User: Which surface does this nanobody cover? Its target is a DUF3717 domain-containing protein from Burkholderiaceae.

Target: MNTGTILSIDQLERAINIWRARQPSVEGDPILCREARVLAEPYALMILSRETQIDAAHLSDTQRAAFDGAFSR

Starting nanobody: QVQLQESGGGLVQPGGSLRLSCAASGFTSGEYFESWVRQAPGEGREWVSSIFPDWEGTYYADSVKGRFTIARDNVKNTLYLLMDSLKSDDTAVYYCARYVISSGTLSWGQGTQVTVSS

Predicted structure:
């Protein structure tokens, strides 16, 4: 998994789905866990701007930690 | 396939308010998110706000935080953008979009003009 300075839409979607699998919502409560929620914003921005890649330096510290944490296990 | 139609744009003075609507027709299977994106004359598109209904998340660009509110009426299948404290910099064509996450399908509306001028 590439965790360097450049991120793709597929990597963001994968990171979100990894966190959703680790911290599934309780029955009847579909709320995303914190890590998945902070990654949803850059995910939406890339899709709407049609950018296929972004510089990871543009992520907040919280977003970067959530992304890196998805692939550190 | 979903079709999106915006309405509610118009001419308003600075400090004024508008509510934009985006009516969706057709069904979407699976998770999706919806967004407002605007384009001022001679400029590129600028993301304004997004909502993830199934993830219960709302997100805003810094330029509109505290002034704009994104909301959704699931019964009417309609997305809203409530715009308060409008400024001349908010003048743009506003588009709604829906992205179906499982299929990767992005649909856009036709746009509605918002003009903020004294």
């Amino acid at each position: 998994m590439n965790t360097g300075t450049i991120l793709s839409i597929d990597q963001l979607e994968r990171a979100i789905n990894i966190w959703r699998a680790r911290q599934p919502s309780v029955e009847g409560d579909p709320i995303l866990c914190r890590e998945a929620r902070v990654l949803a914003e850059p995910y939406a921005l890339m899709i709407l701007s049609r950018e296929t890649q972004i510089d990871a330096a543009h992520l907040s510290d919280t977003q970067r930690a959530a992304f890196d944490g998805a692939f550190s296990r | 396939q979903v079709q999106l139609q915006e309405s509610g744009g118009g001419l308003v003075q600075p400090g004024g308010s508008l509510r934009l609507s985006c009516a969706a027709s057709g069904f979407t299977s699976g998770e999706y998110f919806e967004s407002w994106v605007r384009q001022a004359p001679g400029e590129g598109r600028e993301w304004v706000s997004s909502i993830f209904p199934d993830w219960e998340g709302t997100y805003y660009a810094d330029s509109v935080k505290g002034r704009f509110t994104i909301a959704r009426d699931n019964v009417k299948n309609t997305l809203y953008l409530l715009m308060d404290s409008l400024k001349s910099d908010d003048t743009a064509v506003y588009y709604c979009a829906r992205y179906v996450i499982s299929s990767g399908t992005l649909s856009w509306g036709q746009g509605t003009q918002v003009t903020v001028s004294s």

Model: It covers a mostly helical patch, where target A40, Y43, A44, L45, I47 and L48 form a largely nonpolar face, joined by I16 and the charged R20, R37 and E41. All structures and binding outcomes here are computed, not measured. Numbering runs sequentially along each chain and follows no antibody scheme.

User: Binder F33, in CDR1, rests against target Y43, A44, I47 and L48. Would F33W bind better or worse than the starting design, our incumbent?

Model: Far worse, by prediction, and no reliable bound arrangement emerges. The larger indole probably does not fit the space the phenyl ring fills.

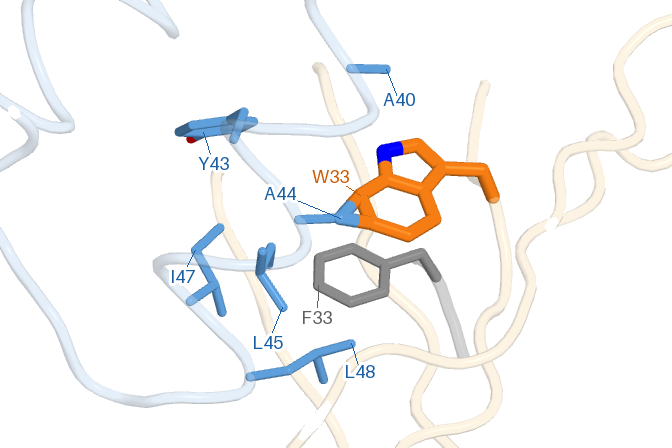
F33W is shown near target Y43, A44, I47 and L48, with the old side chain gray, the new one orange and target residues blue. Here and below, any dashes link polar atoms that lie close in one sampled model; the text follows the consensus of the predictions, so the two can differ.

User: Does F33A, at that same contact, bind more tightly than the incumbent?

Model: No, predicted binding is weaker, and the mutant's placement is uncertain. A methyl group presumably leaves much of that nonpolar surface uncovered.

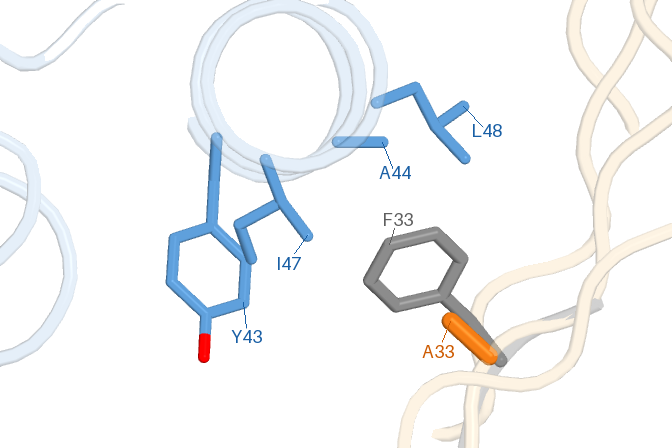
F33A is laid onto the earlier design's pose, beside target Y43, A44, I47 and L48.

User: Binder Y99, in CDR3, leans on target I47. Should Y99N be considered a downgrade?

Model: Yes, a large predicted downgrade, with no dependable contacts to inspect. A polar amide may be costly to bury beside isoleucine, whose side chain offers no hydrogen bonds.

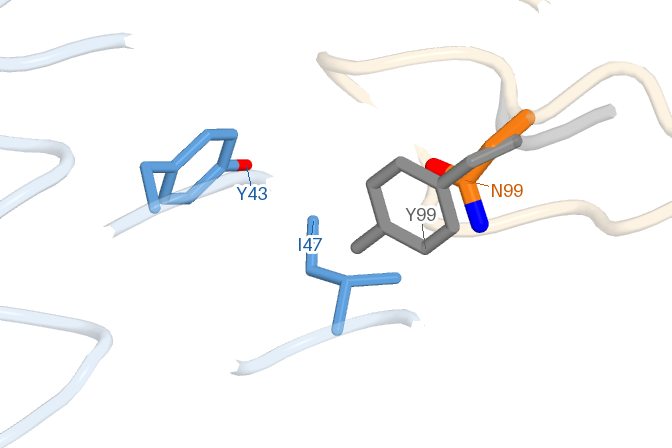
Y99N is shown with target Y43 and I47.

User: Binder D54 in CDR2 has no consistent partner, while L106 in CDR3 grazes target I47 and L48. What is expected of D54M+L106N?

Model: Binding is likely much impaired, and the complex is poorly defined. Asparagine may suit those hydrophobic neighbors badly, but the two replacements cannot be judged separately.

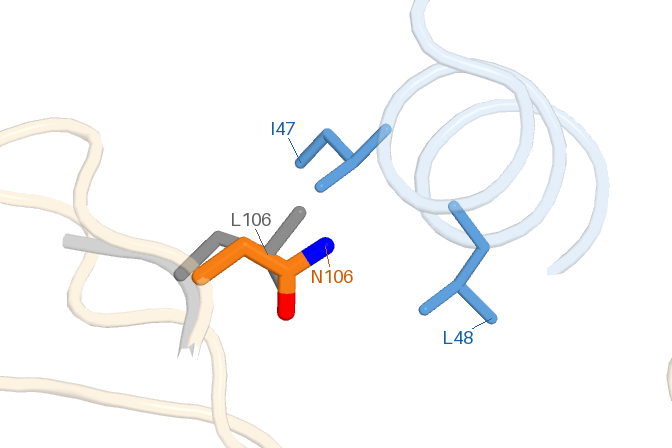
L106N is shown with target I47 and L48.

User: Binder F52, in CDR2, covers target A40, Y43 and A44. Would F52M bind better or worse?

Model: Far worse in the predictions, which settle on no clear pose. The small alanines probably leave a shallow surface that a flat, rigid ring covers better than flexible methionine.

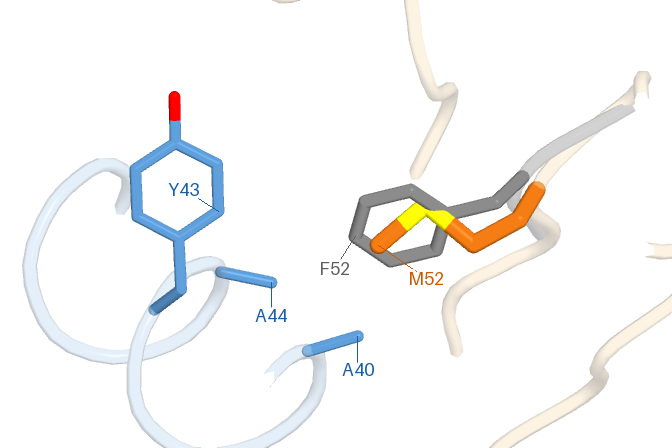
F52M is laid onto the earlier design's pose, beside target A40, Y43 and A44.

User: Binder A97, at the base of CDR3, just reaches target L48. Does A97L bind more tightly?

Model: No, computed binding is weaker. Leucine's contacts cannot be assigned with confidence, but its bulk may crowd the binder residues already surrounding target L48.

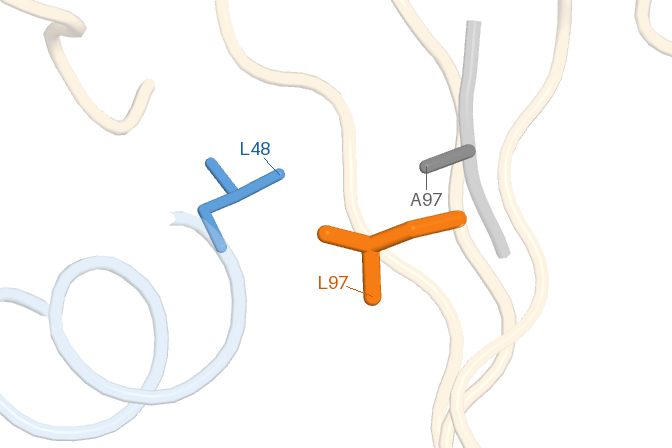
A97L is shown with target L48.

User: Binder W55, in CDR2, lies against target I16, R20 and A40. Is W55I a downgrade?

Model: Yes, a predicted downgrade, with the docking left unresolved. Isoleucine is still hydrophobic, but probably cannot span those residues as the broad indole does.

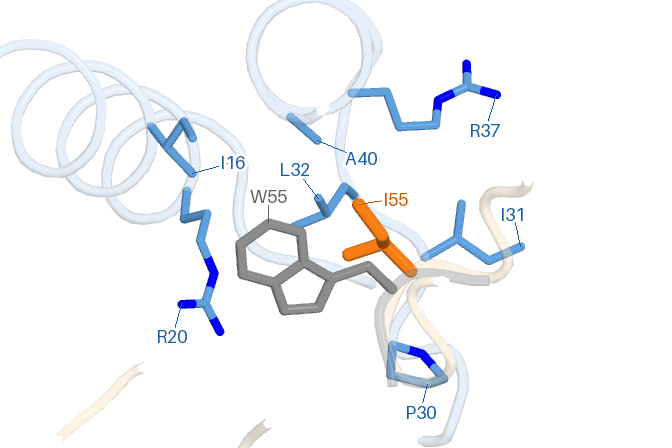
W55I is laid onto the earlier design's pose, near target I16, R20, L32 and A40.

User: Binder E31, in CDR1, forms a salt bridge with target R20. Report the expected outcome of E31A.

Model: Likely much impaired relative to the incumbent, with no trustworthy pose. Alanine cannot pair with arginine, which suggests that this charge pair helps anchor the nanobody.

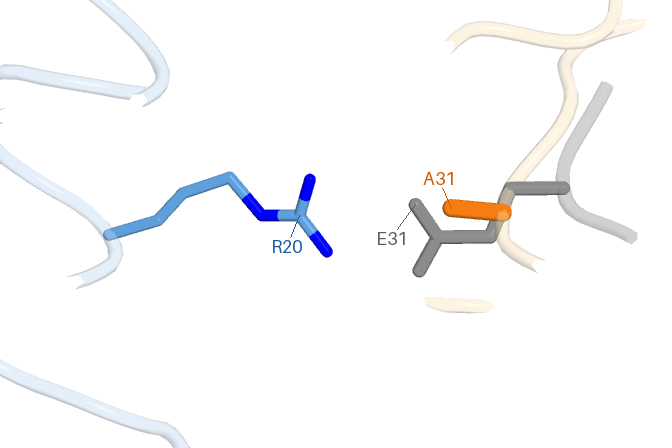
E31A is shown with target R20.

User: W55I+A97F alters both the binder's ring against target I16, R20 and A40 and its alanine near target L48. Better or worse?

Model: Predicted to be worse, and the bound geometry is unclear. W55I already loses on its own, so this mutant says little about the added phenylalanine.

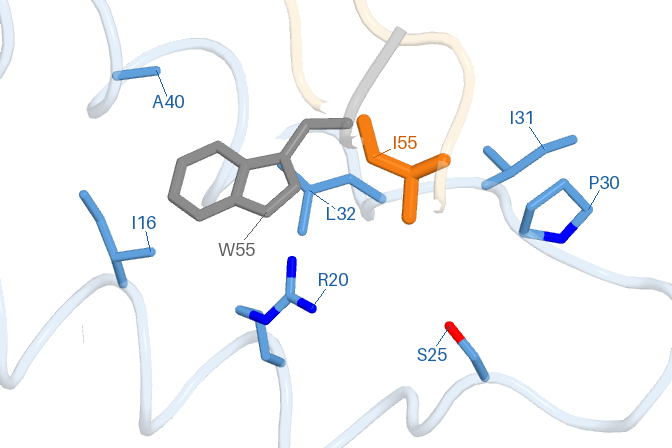
W55I is shown among target I16, R20, L32 and A40.

User: Binder S35, in CDR1, sits against target L48, while binder D54 lacks a steady contact. Does S35Y+D54V bind more tightly?

Model: No, modelled binding is far weaker, without a convincing complex. Tyrosine may overfill the serine's space, although the valine could also contribute.

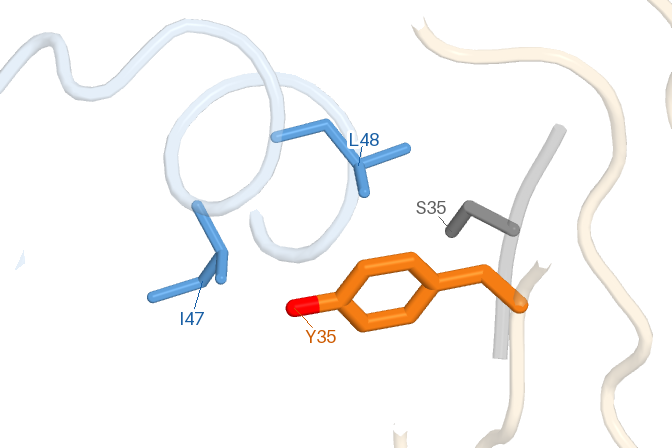
S35Y is shown with target I47 and L48.

User: Should D54Q alone, at that position without a regular target partner, count as a downgrade?

Model: No, it is a predicted upgrade and becomes the incumbent. Glutamine makes no lasting target contact either, so contacts do not explain the gain. Removing a negative charge or changing the loop's preferred shape might help.

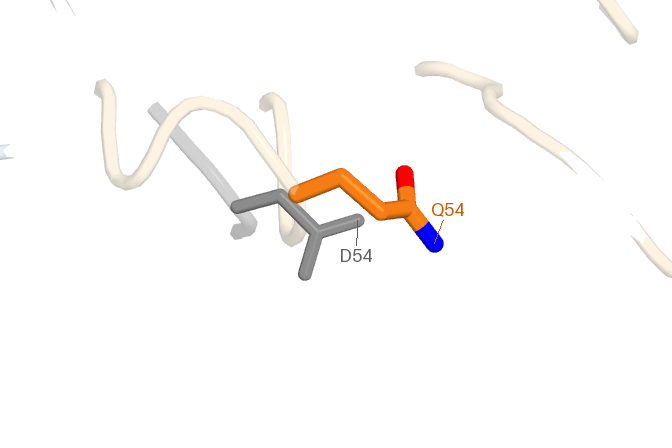
D54Q is shown, with no target residue close enough to draw.

User: In this incumbent, F52 covers target A40, Y43 and A44, and binder Q54 has no steady partner. What is expected of F52W+Q54I?

Model: Likely much impaired, with no reliable placement. Tryptophan may be too large for the phenylalanine site, but the mutant also gives up the favorable glutamine, so the cause is ambiguous.

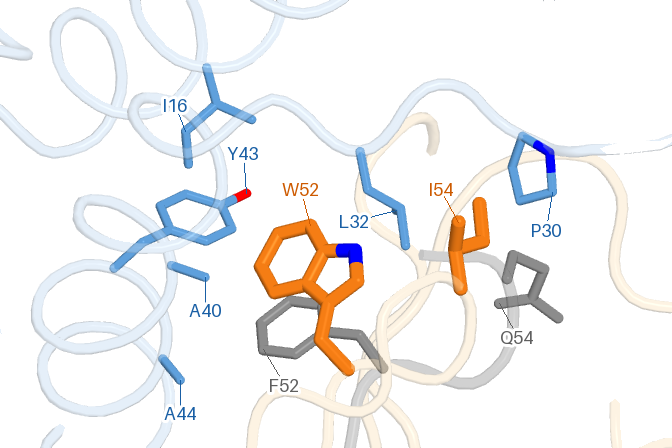
F52W+Q54I is shown near target A40, Y43 and A44.

User: Binder W55 now meets target I16, R20, L32 and A40, and its CDR2 neighbor E56 brushes target P30 and I31. Would W55L+E56V bind better or worse?

Model: Far worse, by prediction, and its contacts are uncertain. Losing the indole's broad surface is a plausible cause, as with W55I, though valine's share is unknown.

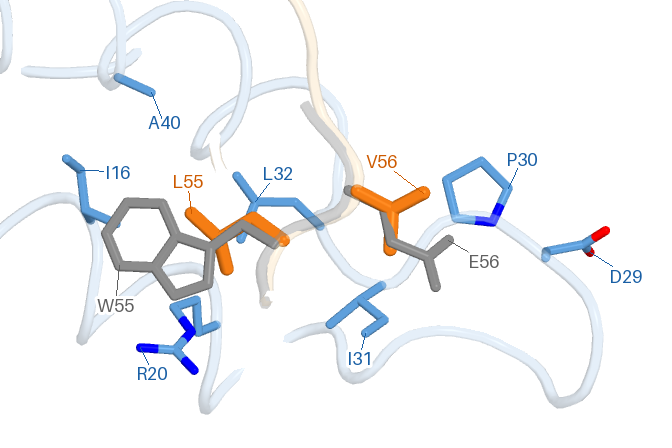
W55L+E56V is laid onto the earlier design's pose, near target I16, R20, P30, I31 and L32.

User: Does E56G, removing the side chain beside target P30 and I31, bind more tightly than the incumbent?

Model: Yes, it is predicted to bind more tightly, and the incumbent now carries D54Q+E56G. Glycine still only brushes those two residues, but binder W55 gains a backbone-to-backbone hydrogen bond with target L32 and packing against target Y43. Glycine allows backbone angles that other residues resist, which may let its neighbor settle against the target.

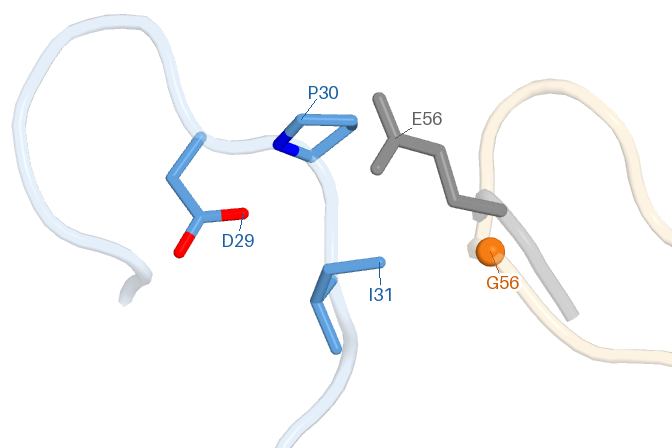
E56G is shown with target D29, P30 and I31.

User: Binder A97 still makes only glancing contact with target L48. Is A97I a downgrade?

Model: Yes, a computed downgrade. The isoleucine and binder W47 both gain packing against target L48, while binder framework residues V37 and W108 lose theirs. Extra bulk here seems to displace existing contacts, consistent with A97L.

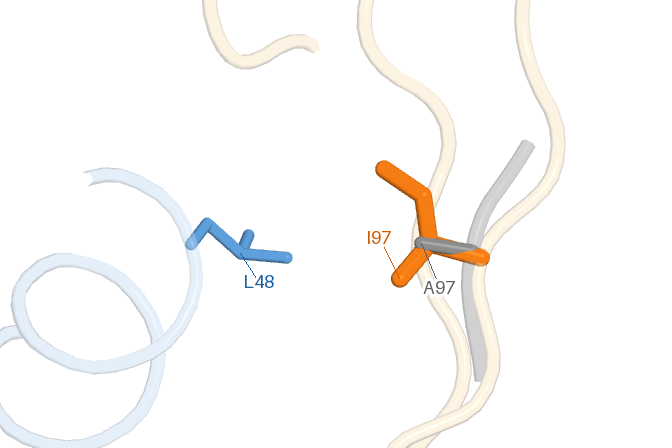
A97I is shown with target L48.

User: Report the expected outcome of S35F, replacing the binder serine that adjoins target L48.

Model: Likely much impaired, with no well-defined pose. Together with the mutant containing S35Y, this suggests there is too little room for an aromatic ring, however hydrophobic the surroundings.

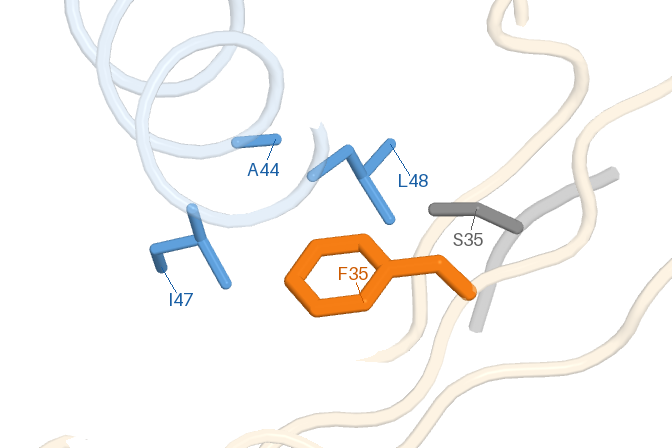
S35F is shown with target A44, I47 and L48.

User: Binder S50, in CDR2, lightly contacts target A44 and L48. Would S50Y bind better or worse?

Model: The prediction is far worse. Tyrosine does press against target E41, A44 and L45, but binder F33 loses target Y43, binder V37 loses target L48, and binder W47 loses target E41. The ring probably acts as a wedge, making its own contacts at its neighbors' expense.

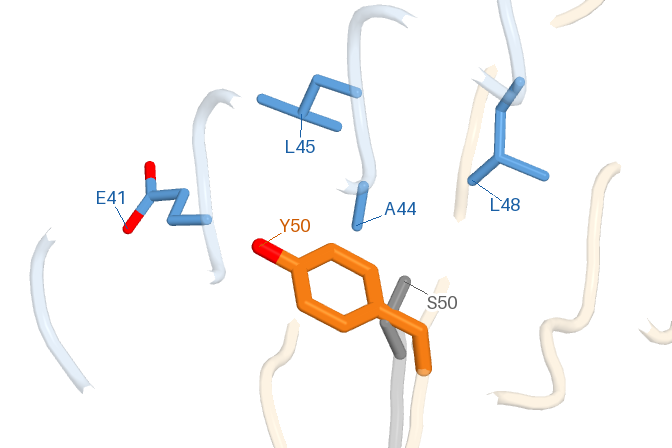
S50Y is shown with target E41, A44, L45 and L48.

User: E31Y+F33W replaces the binder's salt bridge partner for target R20 and its ring against target Y43, A44, I47 and L48. Does it bind more tightly?

Model: No, expected binding is far weaker, and no clear complex forms in the modelling. Tyrosine lacks the negative charge and F33W fares badly alone, so both replacements plausibly hurt.

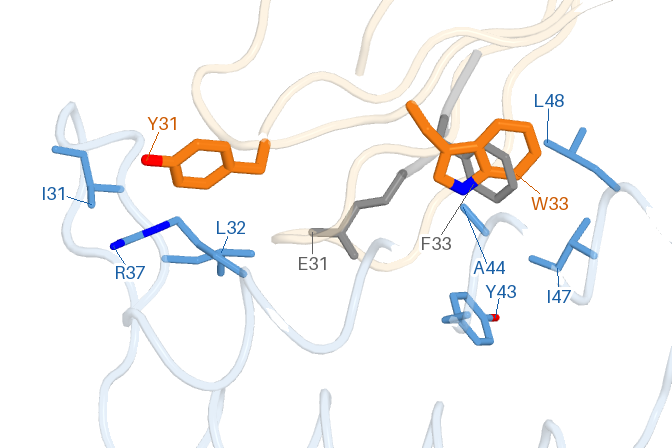
E31Y+F33W is shown near target Y43, A44, I47 and L48.

User: Binder Y59, in CDR2, hydrogen-bonds to the backbone of target R37 and lies against target R37, A40 and E41. Binder Y99 leans on target I47. Is Y59F+Y99A a downgrade?

Model: No, it is a predicted upgrade, and both replacements join the incumbent. F59 keeps the packing without the hydroxyl's hydrogen bond, while A99 only skims target I47. Binder T58 and I101 gain backbone hydrogen bonds to target R37 and Y43, respectively. Binder L106 gains packing against target L48, and binder V37 loses it.

A small nonpolar residue at binder position 99 may let CDR3 settle closer without the burial cost of asparagine. Neither replacement appears alone, however, so neither can take the credit.

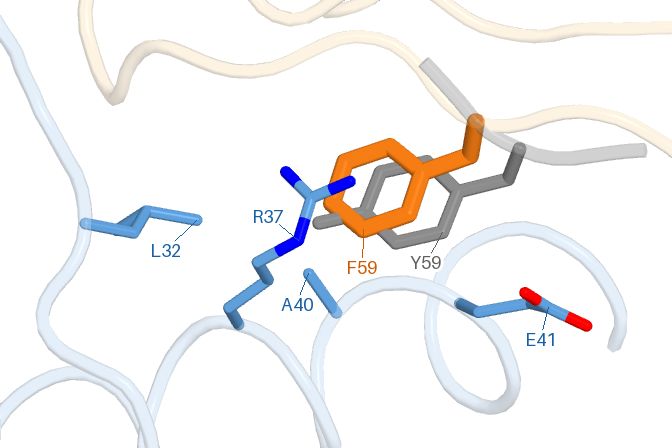
Y59F is shown with target L32, R37, A40 and E41.

User: Which design ranks best overall?

Model: The one carrying D54Q+E56G+Y59F+Y99A. It is predicted to bind far better than the start, and its interface is modelled with confidence.

Its sequence: QVQLQESGGGLVQPGGSLRLSCAASGFTSGEYFESWVRQAPGEGREWVSSIFPQWGGTFYADSVKGRFTIARDNVKNTLYLLMDSLKSDDTAVYYCARAVISSGTLSWGQGTQVTVSS

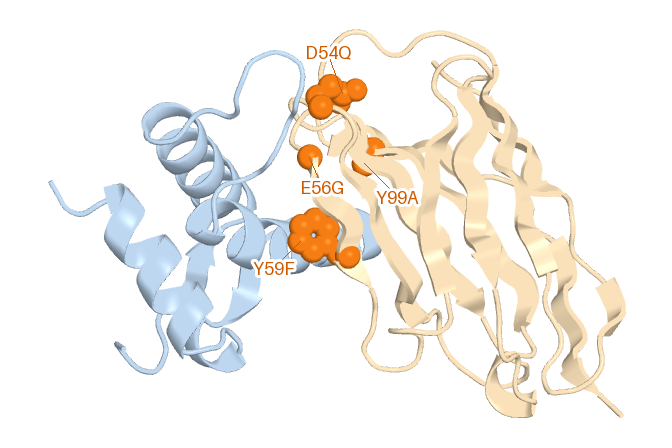
The whole final complex is shown with the target pale blue, the binder pale orange and side chains that differ from the start as orange spheres.

User: What does this target want from a binder?

Model: The predictions favor well-fitted aromatic rings on its helical face. That means phenylalanine at binder positions 33 and 52, over target Y43 and A44, and tryptophan at 55, across target I16, R20, L32 and Y43. They also favor glutamate at binder position 31, paired with target R20. Binder W47, F59, L106 and W108 extend the packing, while backbone hydrogen bonds link binder T58, I101 and G104 to target R37, Y43 and R50, respectively.

Around that core, the binder does best with glutamine at 54, glycine at 56, and phenylalanine at 59 together with alanine at 99. The predictions argue for keeping binder positions 35, 50 and 97 small, since bulk near target L48 appears to disrupt existing packing. They argue against resizing the core rings, removing the charge pair, or placing asparagine beside target I47.